Side-chain changes in an antibody Fv against a bacterial MmcQ/YjbR family DNA-binding protein

A helical histidine marked the site on the target, a bacterial MmcQ/YjbR family DNA-binding protein. It hydrogen-bonded to the backbone of the starting antibody's CDR-L3, near a target methionine and several acidic residues. All structures and binding effects described here came from computation rather than experiment.

Target sequence: MADEETVRRAALALPEVTEEAHWERPSFRVGGKIFAVLRPAERRAVLKLPHDHQEMLFAARPEAFAPARWGRLVWTFVTLPQVDDEQMAALVAEAWREVAPKRLVRQRPG

Starting Fv: VH: QVQLVQSGAEVKKPGSSVKVSCKASGGTFSNYVINWVRQAPGQGLEWMGGIFVRYGRPNYAQKFQGRVTITADKSTSTAYMELSSLRSEDTAVYYCARRYSKSRYWKFGMDVWGQGTTVTVSS VL: QSVLTQPPSASGTPGQRVTISCSGSSSNSYIIFFNWYQQLPGTAPKLLIYDYNKRASGVPDRFSGSKSGTSASLAISGLQSEDEADYYCAAFNLVIISWVFGGGIKLTVL

A model of the two together, with the target as the first chain:
Amino acid sequence: MADEETVRRAALALPEVTEEAHWERPSFRVGGKIFAVLRPAERRAVLKLPHDHQEMLFAARPEAFAPARWGRLVWTFVTLPQVDDEQMAALVAEAWREVAPKRLVRQRPG
Amino acid sequence: QVQLVQSGAEVKKPGSSVKVSCKASGGTFSNYVINWVRQAPGQGLEWMGGIFVRYGRPNYAQKFQGRVTITADKSTSTAYMELSSLRSEDTAVYYCARRYSKSRYWKFGMDVWGQGTTVTVSS
Amino acid sequence: QSVLTQPPSASGTPGQRVTISCSGSSSNSYIIFFNWYQQLPGTAPKLLIYDYNKRASGVPDRFSGSKSGTSASLAISGLQSEDEADYYCAAFNLVIISWVFGGGIKLTVL
């Protein structure tokens, strides 16, 4: 099952990712844009996933994936113990791809 | 009824590109995921990628990342697949297929298919 | 590379019941929804079964799907000569928004 270190390791392995604080929580950025935030006390992460992708996750596994609402914006809460490490790493990569410059996405095969 | 009609057969030289169209009718195009699946002669089905039409967001199979571009034009209800740097191994029938995009229905199958577009890559 | 394994061929006689298998590897531990497609010679594939056991619109009830662990089966009862076709299983991974097809199985009706 995934934990905070799973997310950190997966995010920092991606091109040009930095870890910075965001409202006193660890966040991960590429090109100045946040794609992941950790909530360690809640054993959760918040990911910026494509709208259609997150809607499928909410419907398929509501115990693991829930909407994180910020006004009209919806991100994805991930309950870390409910996903495995490989699945978590894949979701982090998808979030990175959502915000990363196209030049970096083209360099990463897959 | 929903129909997908594809552009006609193409003969291409190695190193060139091909762009296949897929025009939808009889439904609400923005509610579709248009998938592209190819089949080389005598071979099985191979998923290349798809596009969530409402958001214009493509997803690609790892094998084709960097060579395939999938787009959609909502104003004409038409999806496109462009494959570059063609090789003889890209000779195949290329299909477009619709999956309904609403996640609440749990319908993840490709339930409407185009007639297929034969692309022949030869020197 | 396909992660879904199907036998290359199967056969049956009219009126009999035939079961066609599809096996996932351990790498299919993600969210997976098995579908079945029929392809008659010279035609586009047709969806038969989605989400393991649900029949697509217009598919006769003699076609049925089932699930066992990481494997799926398609059963065709009352086999007819028109059922001679290639059959593909497919899986959808909600984590990475990707389809994979099995290698296909040629069903011959004797």
């Amino acid at each position: 099952m995934a934990d905070e270190e799973t997310v950190r390791r997966a995010a920092l392995a991606l091109p040009e990712v930095t870890e910075e604080a965001h409202w006193e929580r660890p966040s991960f950025r590429v090109g100045g844009k946040i794609f992941a935030v950790l909530r360690p006390a809640e054993r959760r992460a918040v990911l910026k996933l494509p709208h259609d992708h997150q809607e499928m996750l909410f419907a398929a596994r509501p115990e693991a994936f829930a909407p994180a609402r910020w006004g009209r914006l919806v991100w994805t809460f991930v309950t870390l113990p409910q996903v495995d490490d490989e699945q978590m790493a894949a979701l982090v990569a998808e979030a990175w791809r959502e915000v990363a410059p196209k030049r970096l996405v083209r360099q990463r095969p897959g | 009824q929903v129909q997908l009609v594809q552009s006609g057969a193409e003969v291409k030289k190695p190193g060139s590109s091909v762009k296949v169209s897929c025009k939808a009718s009889g439904g609400t195009f923005s509610n579709y995921v248009i998938n592209w699946v190819r089949q080389a002669p005598g071979q099985g089905l191979e998923w290349m990628g798809g596009i969530f039409v409402r958001y214009g967001r493509p997803n690609y199979a790892q094998k084709f990342q960097g060579r395939v571009t999938i787009t959609a034009d909502k104003s004409t209800s038409t999806a496109y697949m462009e494959l570059s740097s063609l090789r003889s191994e890209d000779t195949a029938v290329y299909y477009c297929a619709r999956r309904y995009s609403k996640s609440r229905y749990w319908k993840f199958g490709m339930d409407v298919w185009g007639q297929g577009t034969t692309v022949t890559v030869s020197s | 590379q396909s992660v879904l394994t199907q036998p290359p061929s199967a056969s049956g006689t009219p009126g009999q019941r035939v079961t066609i298998s599809c096996s996932g590897s351990s790498s299919n531990s993600y969210i997976i929804f098995f579908n079945w497609y029929q392809q008659l010679p010279g035609t586009a594939p047709k969806l038969l079964i989605y989400d393991y056991n649900k029949r697509a619109s217009g598919v006769p009830d003699r076609f049925s799907g089932s699930k066992s662990g990481t494997s799926a089966s398609l059963a065709i009862s009352g086999l007819q000569s028109e059922d001679e076709a290639d059959y593909y299983c497919a899986a959808f991974n909600l984590v990475i928004i990707s389809w994979v097809f099995g290698g296909g199985i040629k069903l011959t009706v004797l």

Numbering ran sequentially along each chain. Each design was built on and compared with the reference, the best design so far, initially the starting Fv.

Design 1 changed heavy-chain F to I at position 52 (CDR-H2) and light-chain V to I at position 95 (CDR-L3). The phenylalanine had rested against target D52, and the valine against target Q87, A90 and L91. The pair was predicted to favor complex formation and was carried forward. Light-chain I95 kept the backbone hydrogen bond to target H53 and the packing with Q87 and L91, while heavy-chain I52 only grazed target D52. A fuller hydrophobic fit in CDR-L3 may have outweighed that loss.

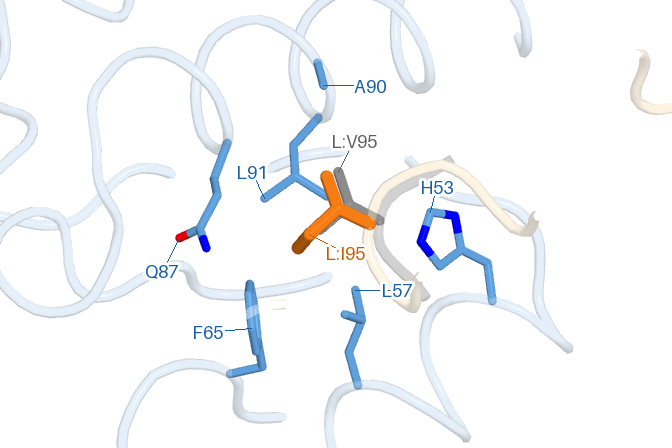
Light-chain V to I at position 95, with the old side chain gray, the new one orange, and target residues including H53, Q87 and L91 blue. Only one of the repeated predictions is pictured each time, with dashes for its possible hydrogen bonds; the description keeps to bonds found in a majority of the models.

Design 2 changed light-chain L to N at position 94 and I to L at position 97. The leucine had contacted target H53, M56 and L57, and the isoleucine H53. The computed outcome was strongly negative for binding. No reliable pose emerged, possibly because a polar amide suited the hydrophobic patch poorly or altered branching disturbed the histidine contact.

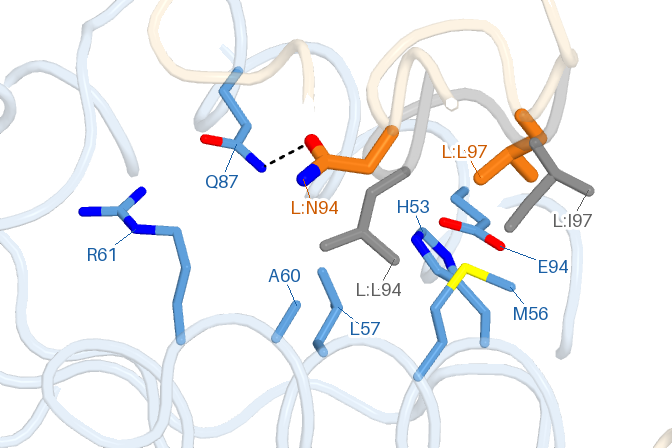
Light-chain L to N at position 94 and I to L at position 97, with target H53, M56 and L57.

Design 3 changed heavy-chain V to P at position 53, which had no stable contact, and W to F at position 106 (CDR-H3), which had covered target M56 and A59. Predicted engagement of the target waned sharply. The complex could not be placed with confidence. A smaller ring may have covered the helix less well, although neither change was isolated.

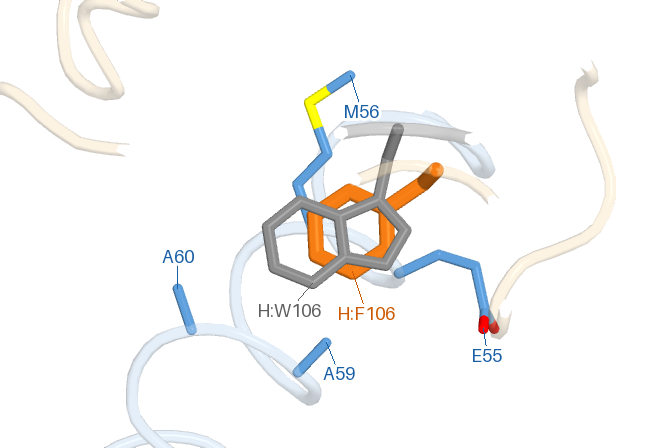
Heavy-chain W to F at position 106, with target E55, M56, A59 and A60.

Design 4 combined heavy-chain Y to A at position 105 and W to F at position 106 with light-chain S to R at position 29 and I to V at position 95. The tyrosine had lacked a lasting contact, the tryptophan had covered target M56 and A59, the serine had hydrogen-bonded to target Q87, and the isoleucine had met target H53, Q87 and L91. The modelled binder gripped far less firmly than the reference. Its pose was uncertain, and shrinking two packing side chains was one plausible cause.

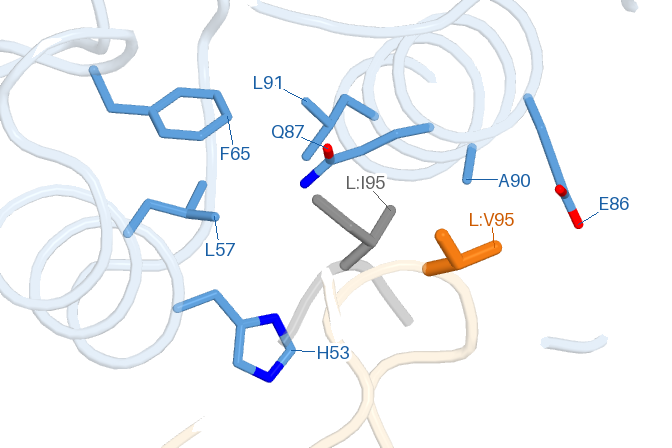
Light-chain I to V at position 95, with target H53, Q87 and L91.

Design 5 changed heavy-chain S to Y at position 101, which had grazed target D52, and light-chain F to Y at position 92, which had lain against target M56. In the model, this disfavored complex formation. The heavy-chain tyrosine met target E55 and the light-chain tyrosine target H53 and M56, but the pose shifted. Light-chain L94 lost its hydrogen bond to target H53, heavy-chain W106 left target M56, and heavy-chain R104 approached the similarly charged target R69. Added bulk may have displaced more useful contacts.

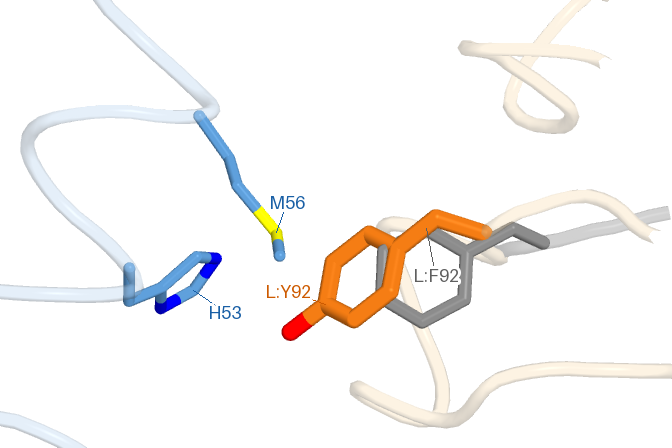
Light-chain F to Y at position 92, with target H53 and M56.

Design 6 changed heavy-chain Y to I at position 55, which had brushed target H51. The computed effect on binding was flat, and the reference stood. The isoleucine found no stable partner, while heavy-chain R54 gained a salt bridge to target D52, suggesting that the ring's contact was minor or compensated.

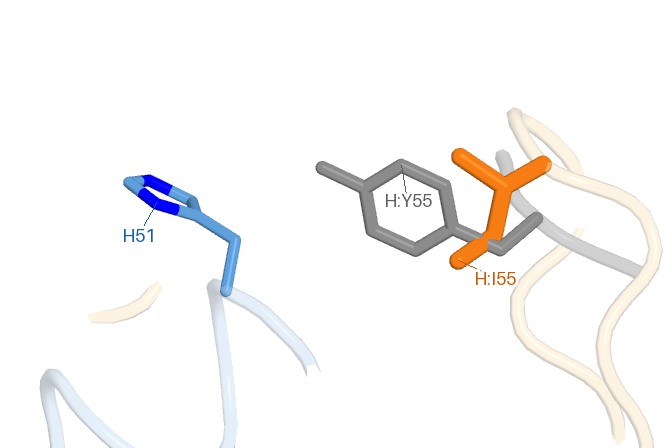
Heavy-chain Y to I at position 55, with target H51.

Design 7 changed heavy-chain N to D at position 59, which had skimmed target E94 and R97, and light-chain I to V at position 95, which had met target H53, Q87 and L91. Predicted engagement fell steeply, with no dependable pose. A carboxylate near target E94 may have been repelled, and valine offered less packing surface.

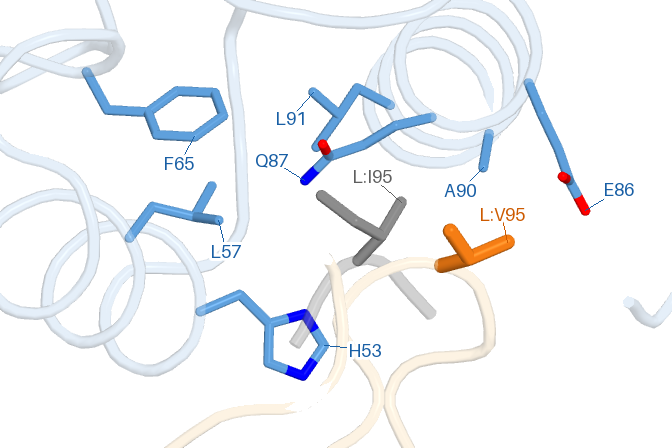
Light-chain I to V at position 95, with target H53, Q87 and L91.

Design 8 changed heavy-chain S to T at position 103, which had touched target E55, and light-chain S to P at position 29, which had hydrogen-bonded to target Q87. The binder was expected to hold the target much less firmly. No convincing pose was found. Proline removed a hydroxyl and may have distorted CDR-L1, while threonine may have crowded the target helix.

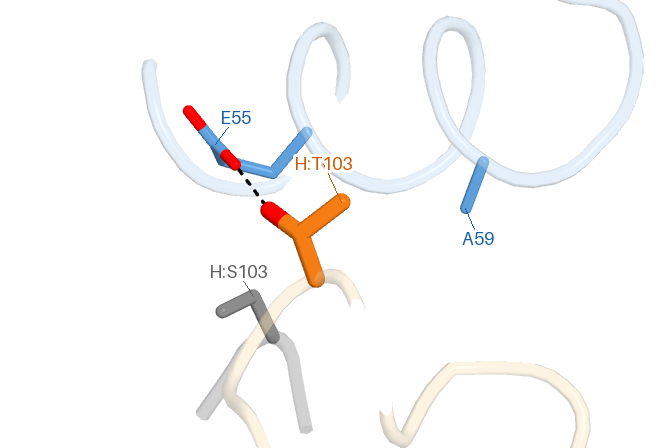
Heavy-chain S to T at position 103, with target E55 and A59.

Design 9 changed light-chain Y to K at position 30 and I to D at position 31, both in CDR-L1. The tyrosine had leaned on target Q87, and the isoleucine had no regular partner. The pair was predicted to favor complex formation and entered the reference. Light-chain K30 lay against target R61, while light-chain D31 formed a salt bridge with that arginine and a hydrogen bond to target Q87. Light-chain I95 also reached target F65. The new polar pairings probably contributed to the gain.

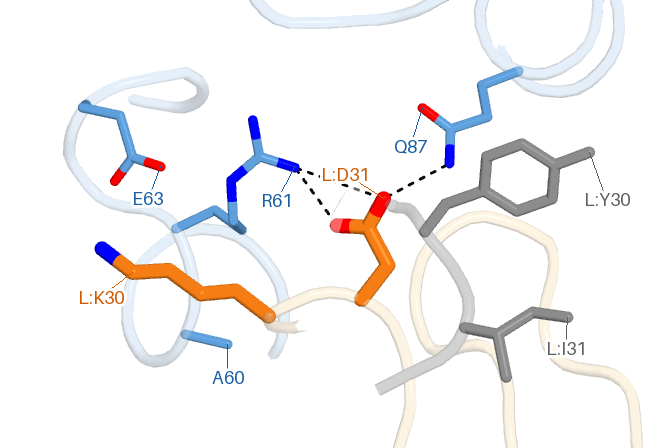
Light-chain Y to K at position 30 and I to D at position 31, with target R61 and Q87 and the old binder laid onto the new pose.

Design 10 changed light-chain S to R at position 27, which had grazed target D84. Computed binding was about level with the reference, which was retained. The arginine only brushed target E86, apparently too peripheral for a salt bridge.

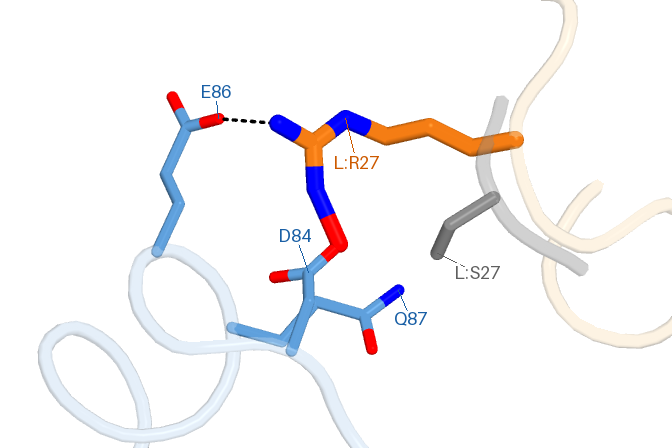
Light-chain S to R at position 27, with target D84, E86 and Q87.

Design 11 changed light-chain K to D at position 30, which had lain against target R61, and I to Q at position 97, which had covered target H53 and M56. Modelled engagement waned greatly, leaving no trustworthy pose. Both changes removed aliphatic surface, so lost packing was a possible explanation.

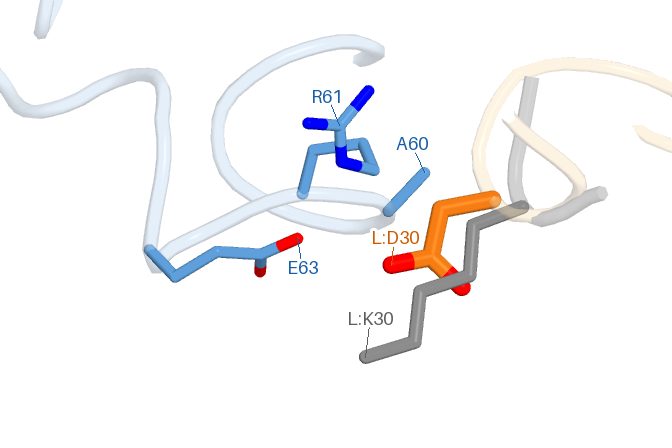
Light-chain K to D at position 30, with target A60, R61 and E63 and the variant laid onto the earlier pose.

Design 12 changed heavy-chain I to F at position 52, which had scarcely reached target D52. This binder was predicted to grip far more firmly and became the reference. The restored ring packed against target D52 and M56, and heavy-chain R57 traded its salt bridge with target E98 for one with D52. The broad aromatic face probably filled space that isoleucine could not, hinting that design 1 had improved despite losing it.

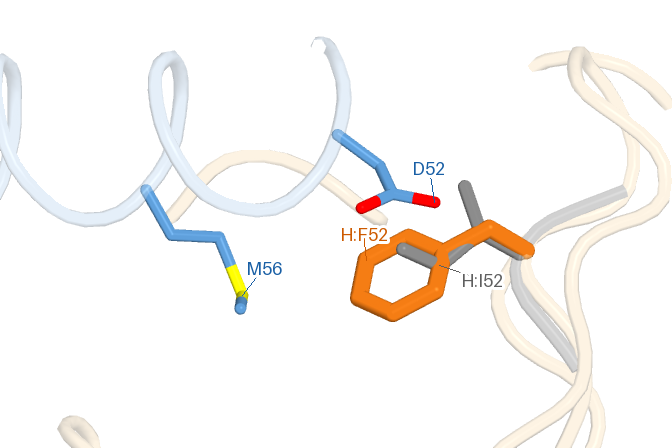
Heavy-chain I to F at position 52, with target D52 and M56 and the old binder laid onto the new pose.

Design 13 combined heavy-chain R to K at position 57 and S to V at position 101 with light-chain D to E at position 31 and I to L at position 97. On the target, the arginine had contacted P50, D52 and E94, the serine nothing consistently, the aspartate R61 and Q87, and the isoleucine H53 and M56. The set strongly disfavored predicted complex formation. In a different pose, the lysine paired with target E98, the valine grazed D52, the glutamate had no stable partner, and the leucine met H53, L91 and E94. Preserving charge may not have sufficed once side-chain length and shape changed.

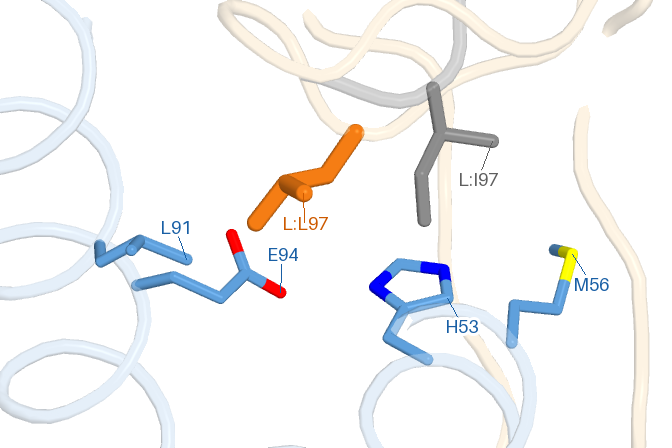
Light-chain I to L at position 97, with target H53, M56, L91 and E94.

Design 14 combined heavy-chain V to P at position 53, R to I at position 99 and S to G at position 103 with light-chain Y to N at position 52. Only the arginine had made even a marginal contact, with target M56. The computed outcome was positive for binding, and all four changes were kept. The glycine grazed target E55, which heavy-chain Y55 and W106 now packed against, while heavy-chain F52 left target M56. Direct contacts of the changed residues explained little, so the loops may have resettled. Tolerance of the proline here pointed toward the tryptophan change as the likelier liability in design 3.

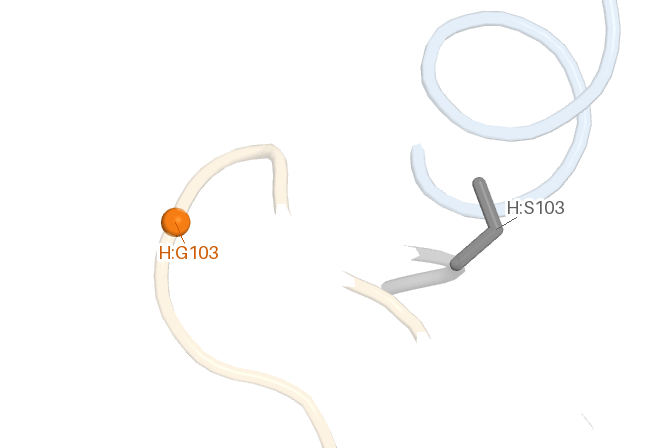
Heavy-chain S to G at position 103, with the old binder laid onto the new pose and no target residue close enough to draw.

Design 14 was the best overall, with far better predicted binding than the start and a confidently modelled interface.

Final Fv: VH: QVQLVQSGAEVKKPGSSVKVSCKASGGTFSNYVINWVRQAPGQGLEWMGGIFPRYGRPNYAQKFQGRVTITADKSTSTAYMELSSLRSEDTAVYYCARIYSKGRYWKFGMDVWGQGTTVTVSS VL: QSVLTQPPSASGTPGQRVTISCSGSSSNSKDIFFNWYQQLPGTAPKLLIYDNNKRASGVPDRFSGSKSGTSASLAISGLQSEDEADYYCAAFNLIIISWVFGGGIKLTVL

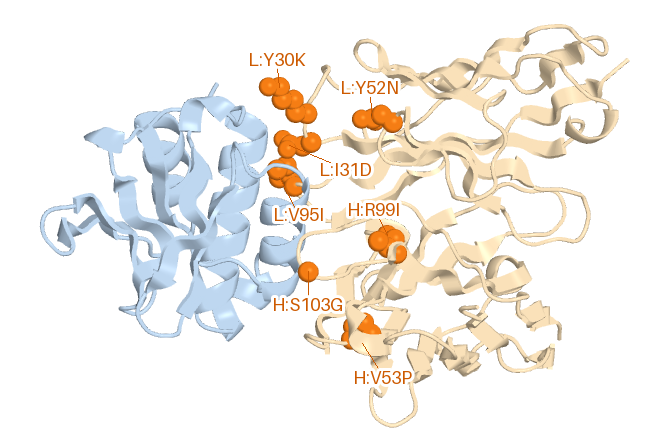
The final complex, with the target pale blue, the binder pale orange and side chains differing from the start as orange spheres.

The predictions favored aliphatic light-chain L94, I95 and I97 across target H53, M56, L57 and L91, the first two with backbone hydrogen bonds to H53. They also favored aromatic heavy-chain F52, W106 and F108 along the target helix from D52 to A60. Complementary charges flanked this core, with heavy-chain R57 facing target D52 and E94, heavy-chain R54 facing target E55, and light-chain D31 facing target R61. Only the benefit of heavy-chain F52 was isolated. Judging from combined changes, the predictions favored avoiding polar, smaller or differently branched replacements at the three CDR-L3 positions, a smaller ring at heavy-chain position 106, added bulk near target H53 and E55, and reshaped salt-bridging side chains.